# Mutating a nanobody against YlqD

The target is the YlqD protein from Halalkalibacter.

Target sequence: MKVIRSITVKYIVTEQKKAEIIAQFEQNLLQTKREIEQLTFQLHKALHDAAEHQHYRIKERFQKDLTIREDKLKNIAFQINQAESLTIGMEIEGEKVDSILEVEIGQPWSNLNQPAEIIVKDGIIQEIREGR

Starting nanobody, numbered sequentially along the chain: QVQLQESGGGLVQPGGSLRLSCAASGSTSGIFTMGWYRQAPGKQRELVAAITSGGNTYYADSVKGRFTISRDNAKNTVYLQMNSLKPEDTAVYYCTATGLITQNQYWGQGTQVTVSS

Backbone model:
């Protein structure tokens, strides 16, 4: 009988992997900057289309949304700076993936609960740890 | 998924101290940074402090020298020690966490801190 078991993927930090992590944070930073630009454009358009007595309420709403993104930029910048100091050769936990485990009458129940890990280095599986 | 639960908020007089705690549960081994934001009534949310799993910290200028962030990795808990509290520190304080590989950001429900006579 086949059952599904979750496996933890771990990555060895190489120069390439470190660059990938930083690039993903930089992509998040760029996306947040684009959102700020879109909100700024939408604010300008909303003010242009609205009567003057509505302008304070429009500005207040957009300023809330802009401040959220500006604070997000600060946090991402901190994360990029800290990611640059990651130690080459360390293992870092990534995603979980599903695997198929064959179970048969007579097997220990504990086989289903044993942790399993796949260790990846630069896109290549280096080790499979079956939890023993 | 990561769940965050804040505690330790309350009412305190100016000049007093409080310690906030935030416990993480769920898939916590991939957490890279934890931190605190705050939002006062009628004001925008701001980043207060952050800490990495390695212990490196960030502080907003408005709290430097008064607030200390620390982390107990064994308990998956972050603390914010708030000293010399001012009425301007009155806010809902939110715990946050970010994963290293997935880079998802998680938020707590918030805890109220009130500084008043």
């Amino acid at each position: 009988m086949k059952v599904i078991r979750s496996i933890t993927v771990k990555y060895i930090v190489t120069e390439q992997k470190k660059a990938e992590i930083i690039a993903q944070f930089e992509q998040n930073l760029l996306q947040t900057k684009r959102e700020i630009e879109q909100l700024t454009f939408q604010l300008h358009k909303a003010l242009h289309d609205a009567a003057e007595h509505q302008h304070y309420r429009i500005k207040e709403r957009f300023q809330k949304d802009l401040t959220i993104r500006e604070d997000k930029l600060k946090n991402i910048a901190f994360q990029i700076n800290q990611a640059e100091s990651l130690t080459i050769g360390m293992e870092i936990e990534g995603e979980k993936v599903d695997s198929i485990l064959e179970v048969e009458i007579g097997q220990p129940w504990s086989n289903l609960n044993q942790p399993a890990e796949i260790i990846v280095k630069d896109g290549i599986i280096q080790e499979i740890r079956e939890g023993r | 998924q990561v769940q965050l639960q804040e505690s330790g908020g309350g009412l305190v007089q100016p000049g007093g101290s409080l310690r906030l705690s935030c416990a993480a549960s769920g898939s916590t081994s991939g957490i890279f940074t934890m931190g605190w934001y705050r939002q006062a009534p009628g004001k925008q949310r701001e980043l207060v402090a952050a800490i990495t799993s390695g212990g490196n910290t960030y502080y907003a200028d408005s709290v430097k020298g008064r607030f200390t962030i620390s982390r107990d990795n064994a308990k998956n808990t972050v603390y914010l020690q708030m000293n010399s509290l001012k009425p301007e520190d009155t806010a809902v304080y939110y715990c946050t966490a970010t994963g290293l590989i997935t880079q998802n950001q998680y938020w707590g429900q918030g805890t109220q801190v009130t500084v008043s006579s």

All structures and binding effects described here come from computation rather than measurement.

## I101P

In the binder's CDR3 loop, I101 nestles among target residues Y11, I21, I92 and G94. Relative to the working design, initially the starting sequence, I101P is predicted to make a poorer binder and is dropped. The mutant cannot be placed reliably on the target, so its contacts are unknown. Proline probably covers less of this nonpolar patch and may distort the loop.

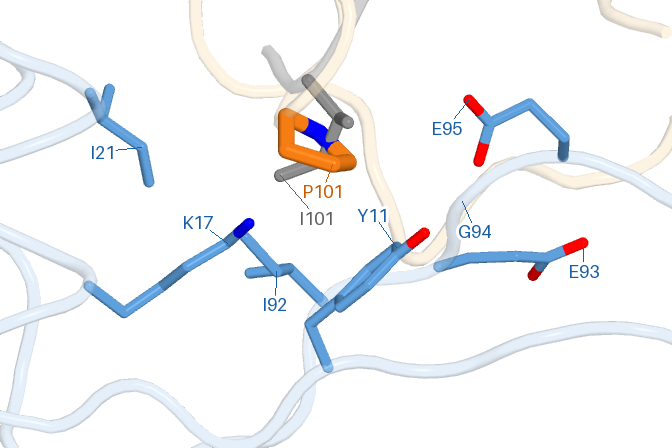
I101P near target Y11, I21, I92 and G94, with the old side chain gray, the new one orange and target residues blue. Dashes in these pictures mark polar contacts in a single prediction; the text goes by what most predictions agree on, which may be fewer bonds.

## T33G+T57I+L100F

Binder T33 in CDR1 hydrogen-bonds to target Q79, T57 in CDR2 grazes target F78, and L100 in CDR3 rests against target L86 and I92. The triple mutant's predicted binding is weaker than the working design's, and it is discarded. No dependable binding arrangement emerges. Glycine removes a hydrogen-bonding group and phenylalanine may crowd the leucine's site, but no single mutation can be blamed.

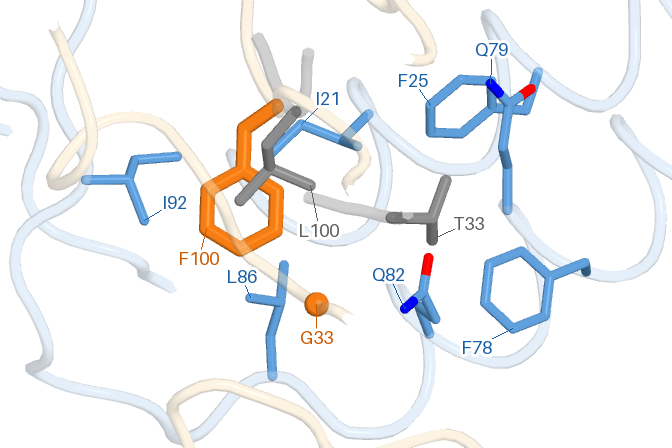
L100F and T33G, with target residues including F78, Q79, L86 and I92.

## G99A

G99, in the binder's CDR3, lightly brushes target F25. With G99A installed, the binder is expected to be equivalent to the working design, so glycine stays. A99 makes no lasting contact, although neighboring L100 now reaches target F25. A methyl group seems to fit without adding much.

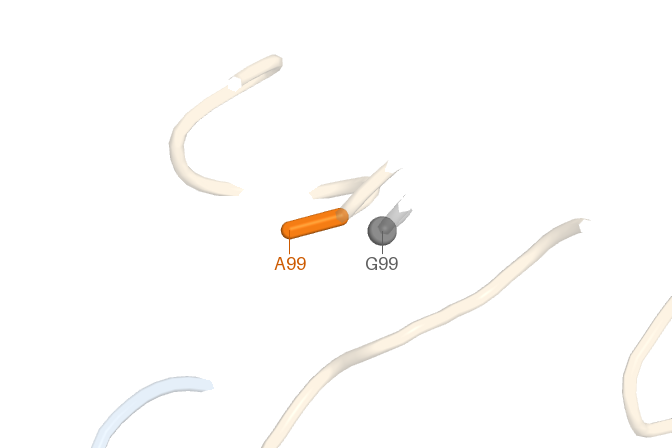
G99A, with no target residue near enough to be drawn.

## Y58N+I101L+Q103E

Binder Y58 in CDR2 lies against target F78, and I101 occupies the patch around target Y11 and I92. Q103 in CDR3 touches target Q24 and F25 and hydrogen-bonds to N28 and the backbone of I21 and F25. Predicted affinity worsens, and the mutations are dropped.

The mutant's position on the target is too uncertain to assign contacts. Glutamate cannot donate hydrogen bonds to backbone carbonyls as glutamine can, and leucine branches differently from isoleucine. Either could matter, as could the shorter side chain at 58.

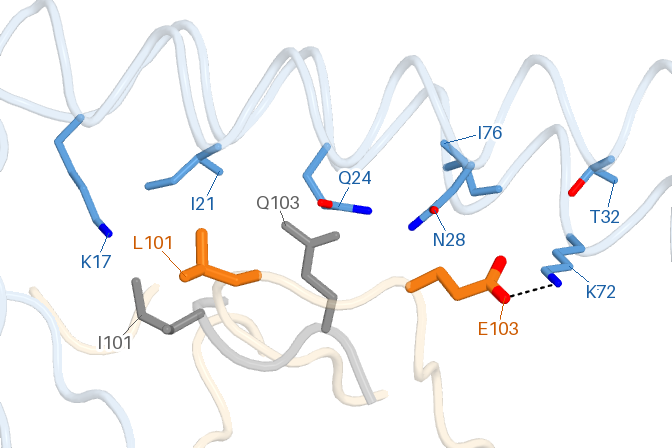
I101L and Q103E, with target residues including I21, Q24 and N28.

## Y58Q

Here binder Y58, which leans on target F78, changes alone. Y58Q is predicted to make a better binder than the working design and is carried forward. Q58 still touches F78, so that contact evidently needs no aromatic partner. Elsewhere, binder F32 loses touch with target F25. These contacts do not explain the gain.

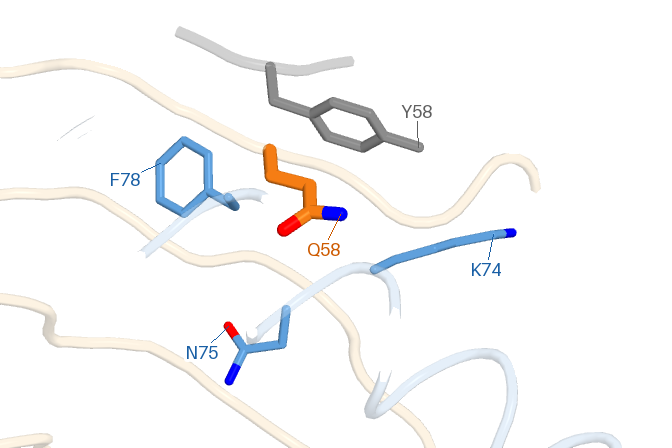
Y58Q beside target K74, N75 and F78.

## S53I+G54F+T57S

None of these three CDR2 residues of the binder holds a consistent contact in the working design. The mutant's computed binding is far stronger, and all three mutations are kept.

F54 now lies against target S85 and L86, while I53 skims M90 and S57 skims F78. Binder F32 gains contacts with target F25 and A83, and the backbone of framework residue L47 hydrogen-bonds to target D71. A large ring covering nonpolar surface that glycine left bare is a plausible reason, but the three contributions cannot be separated.

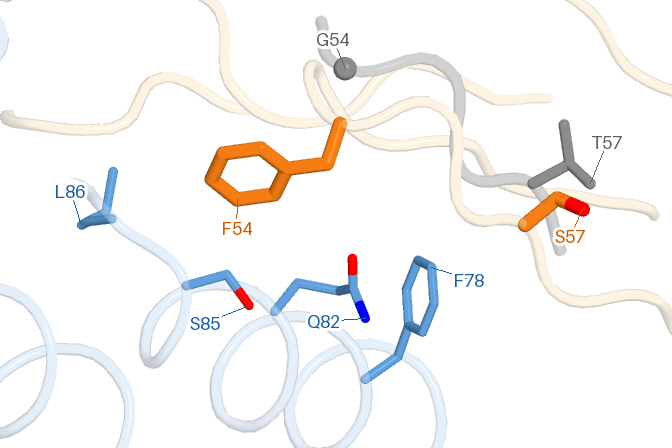
G54F and T57S with target F78, Q82, S85 and L86.

## T52A

T52, in the binder's CDR2, touches target F78 and Q82 and hydrogen-bonds to Q82. With T52A installed, the binder is modelled as equivalent, and the working design stands. A52 keeps both close contacts but loses the hydrogen bond, and binder T33 shifts its packing from target Q79 to F78. Either the bond is worth little, or a smaller side chain offsets its loss.

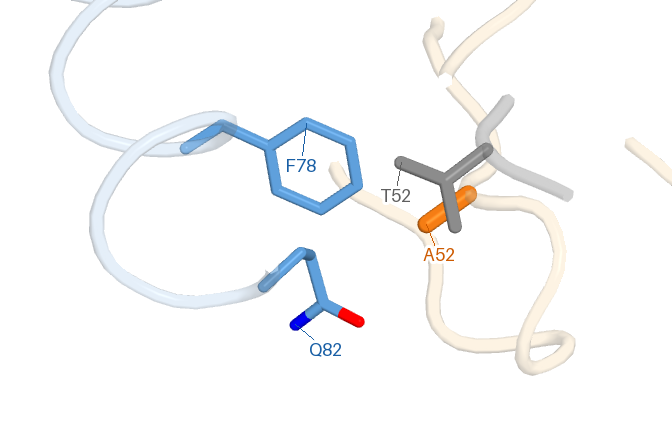
T52A next to target F78 and Q82.

## Y59Q

Binder Y59, at the end of CDR2, has no persistent contact with the target. Predicted affinity is maintained with Y59Q, which is not adopted. Q59 only grazes target K74, suggesting that this position is too peripheral to matter much.

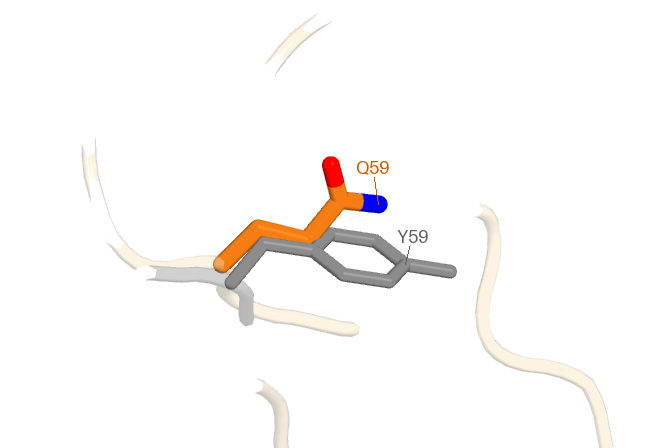
Y59Q, with no target residue within drawing range.

## S27Y

S27, in the binder's CDR1, makes glancing contact with target E93 and K96. Relative to the working design, S27Y is predicted to give an equivalent binder, so serine remains. Y27 settles against E93, but a ring laid on a charged, probably exposed side chain may bury little useful surface.

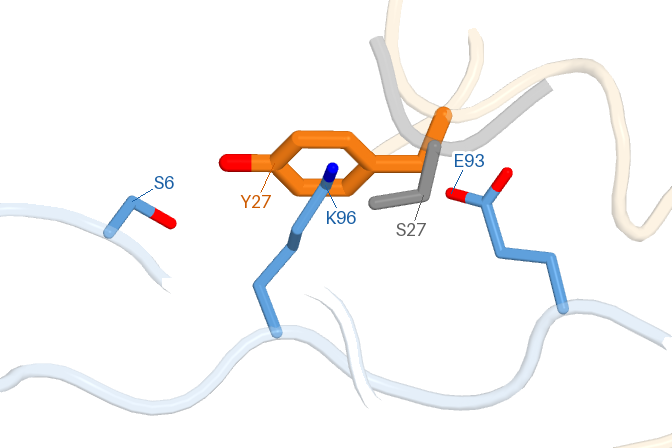
S27Y near target S6, E93 and K96.

## Q58Y

In the working design, binder Q58 touches target F78 and now also hydrogen-bonds to N75. The mutant restoring tyrosine has predicted binding on par with the working design, and glutamine stays.

Y58 keeps the F78 contact but not the hydrogen bond. In the binder's framework, L47 gains contact with target N75, while E46 comes close to the similarly charged target D71. Glutamine's earlier advantage does not reappear, so it may depend on the surrounding CDR2 sequence, which has since changed.

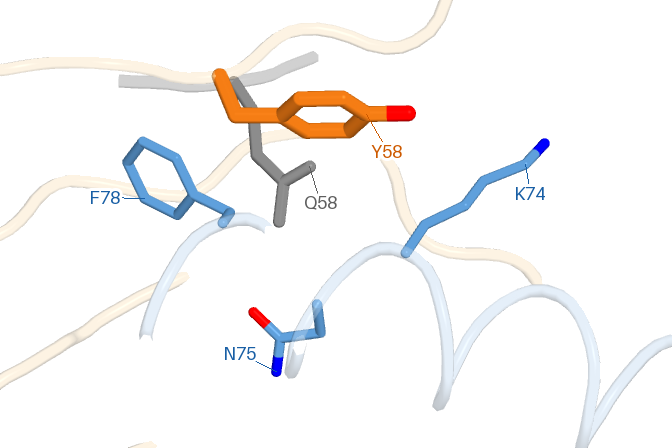
Q58Y beside target K74, N75 and F78.

## T52L+N56S+G99L

Binder T52 and N56, both in CDR2, touch and hydrogen-bond to target Q82. T52 also meets target F78, and G99 brushes target F25. With these mutations installed, the binder is expected to be far inferior to the working design, which is retained.

Both hydrogen bonds to Q82 disappear. L52 touches Q82 but not F78, S56 hardly reaches Q82, and L99 finds no regular partner. Binder L47 and Q58 also lose their hydrogen bonds to target D71 and N75, and T33 no longer packs against Q79. Since T52A tolerates losing one bond to Q82, the likelier causes are leucine's bulk at either site, the loss of N56, or a combination.

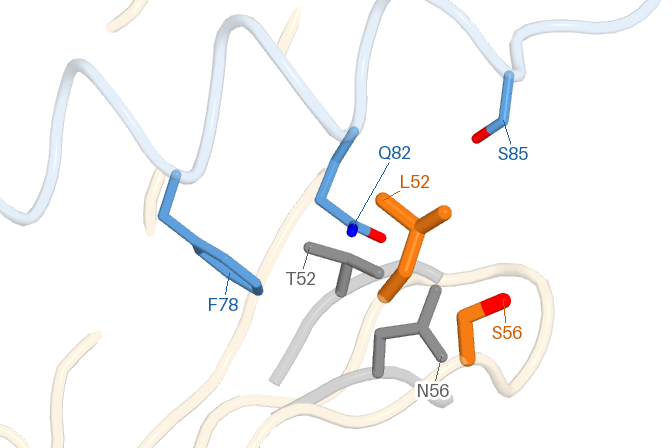
T52L and N56S with target F78, Q82 and S85.

## F32I

F32, in the binder's CDR1, sits among target F25, Q79, Q82 and A83. Predicted affinity worsens sharply with F32I, and phenylalanine is kept. The mutant has no trustworthy placement on the target. This single change suggests that the broad, flat ring bridges these helical residues in a way that a smaller, branched side chain cannot.

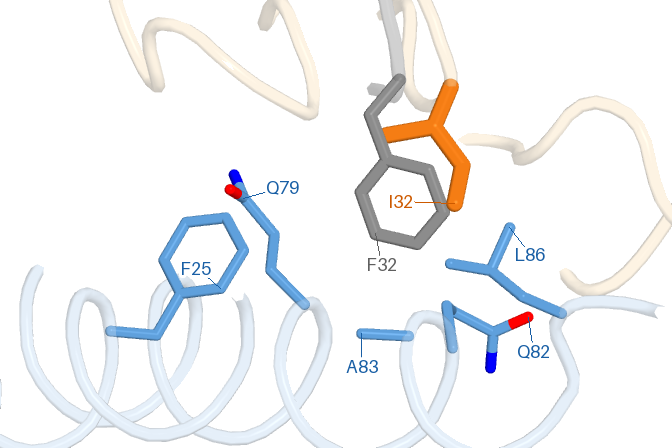
F32I among target F25, Q79, Q82, A83 and L86.

## S27R

Binder S27, in slight contact with target E93 and K96, becomes arginine. S27R is predicted to make a binder equivalent to the working design and is not carried forward. R27 forms a salt bridge with target E93, hydrogen-bonds to the backbone of G94 and lies along K96. The cost of shedding water and immobilizing a long side chain may cancel these gains. As with tyrosine, more contact here brings no clear benefit.

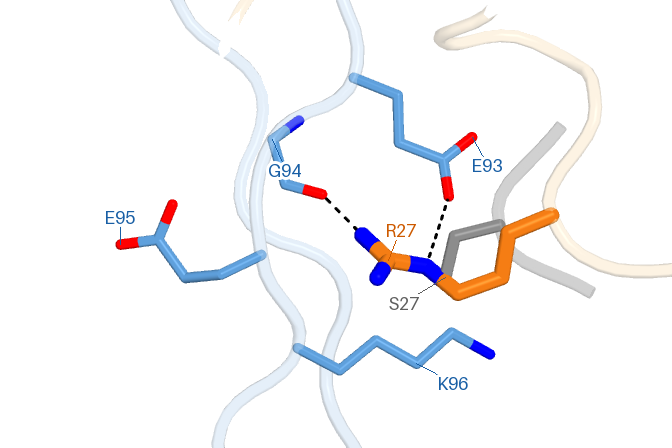
S27R alongside target E93, G94, E95 and K96.

## T52S

This mutation removes a methyl group from binder T52, which touches target F78 and Q82 and hydrogen-bonds to Q82. The mutant's predicted binding is stronger than the working design's, and T52S is adopted.

S52 keeps both contacts and the hydrogen bond, while binder T33 moves its packing from target Q79 to F78, as it does with alanine. Serine may combine alanine's compactness with threonine's hydroxyl. A tight site would also fit the poor predicted result of the mutant containing L52.

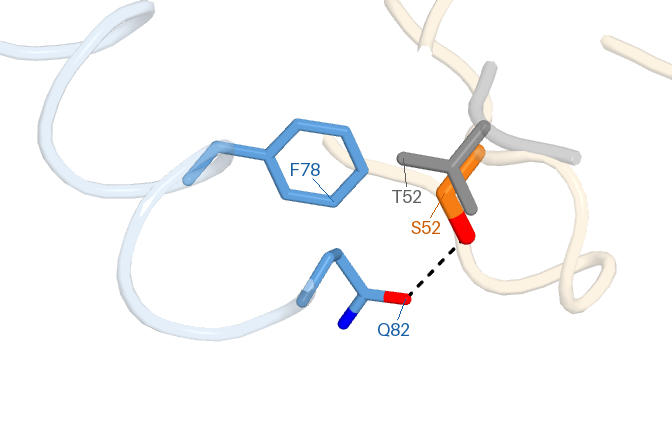
T52S next to target F78 and Q82.

## Q105E

Q105, in the binder's CDR3, just reaches target N75. With Q105E installed, the binder is expected to be equivalent, and the working design is unchanged. E105 has no stable contact, so its charge probably stays in solvent, and the lost contact appears unimportant.

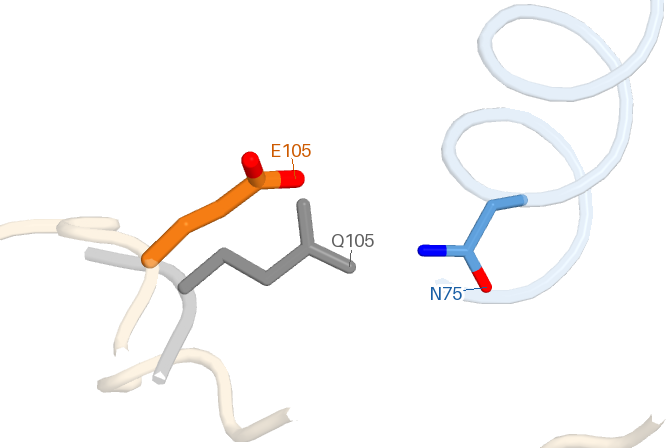
Q105E near target N75.

## T102S

T102, also in the binder's CDR3, grazes target Q24. Predicted affinity is maintained with T102S, and threonine stays. S102 makes the same faint contact, suggesting that the methyl group contributes little here.

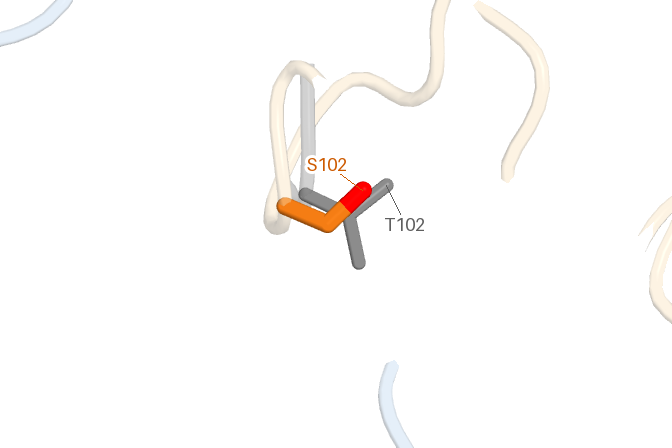
T102S, with no target residue close enough to appear.

## The final design

The best design carries T52S+S53I+G54F+T57S+Y58Q, all in CDR2. It is predicted to bind far better than the starting nanobody, and its interface is modelled with confidence.

Final sequence: QVQLQESGGGLVQPGGSLRLSCAASGSTSGIFTMGWYRQAPGKQRELVAAISIFGNSQYADSVKGRFTISRDNAKNTVYLQMNSLKPEDTAVYYCTATGLITQNQYWGQGTQVTVSS

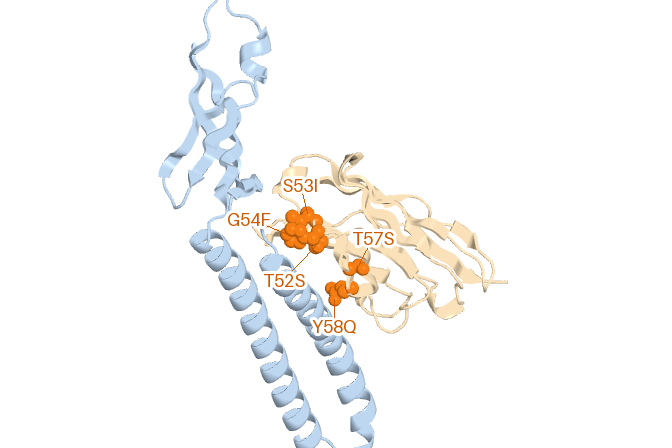
The whole final complex, with the target pale blue, the binder pale orange and side chains that differ from the start as orange spheres.

## What the predictions favor against YlqD

The predictions favor an aromatic ring at binder position 32, set among target F25, Q79, Q82 and A83. They also favor keeping aliphatic L100 and I101 against the patch formed by target Y11, I21, L86 and I92, although L100 changes only alongside other mutations.

In the binder's CDR2, position 52 does best with a small hydroxyl-bearing side chain facing target F78 and Q82. I53, F54 and S57 are favored as a set, with F54 covering target S85 and L86. Position 58 accepts glutamine or tyrosine against F78 once that set is present.

Hydrogen bonds surround these contacts: binder T33 and T98 to target Q79, N56 to Q82, and Q103 to N28 and the I21 backbone. Keeping these neutral polar residues is consistent with the predictions, though none is tested alone.

The predictions argue against isoleucine at binder position 32 and proline at 101. Less certainly, they discourage combining bulky residues at 52 and 99 with a shortened 56. The substitutions tried at peripheral positions 27, 59, 102 and 105 offer no clear predicted gain, even when one adds a salt bridge.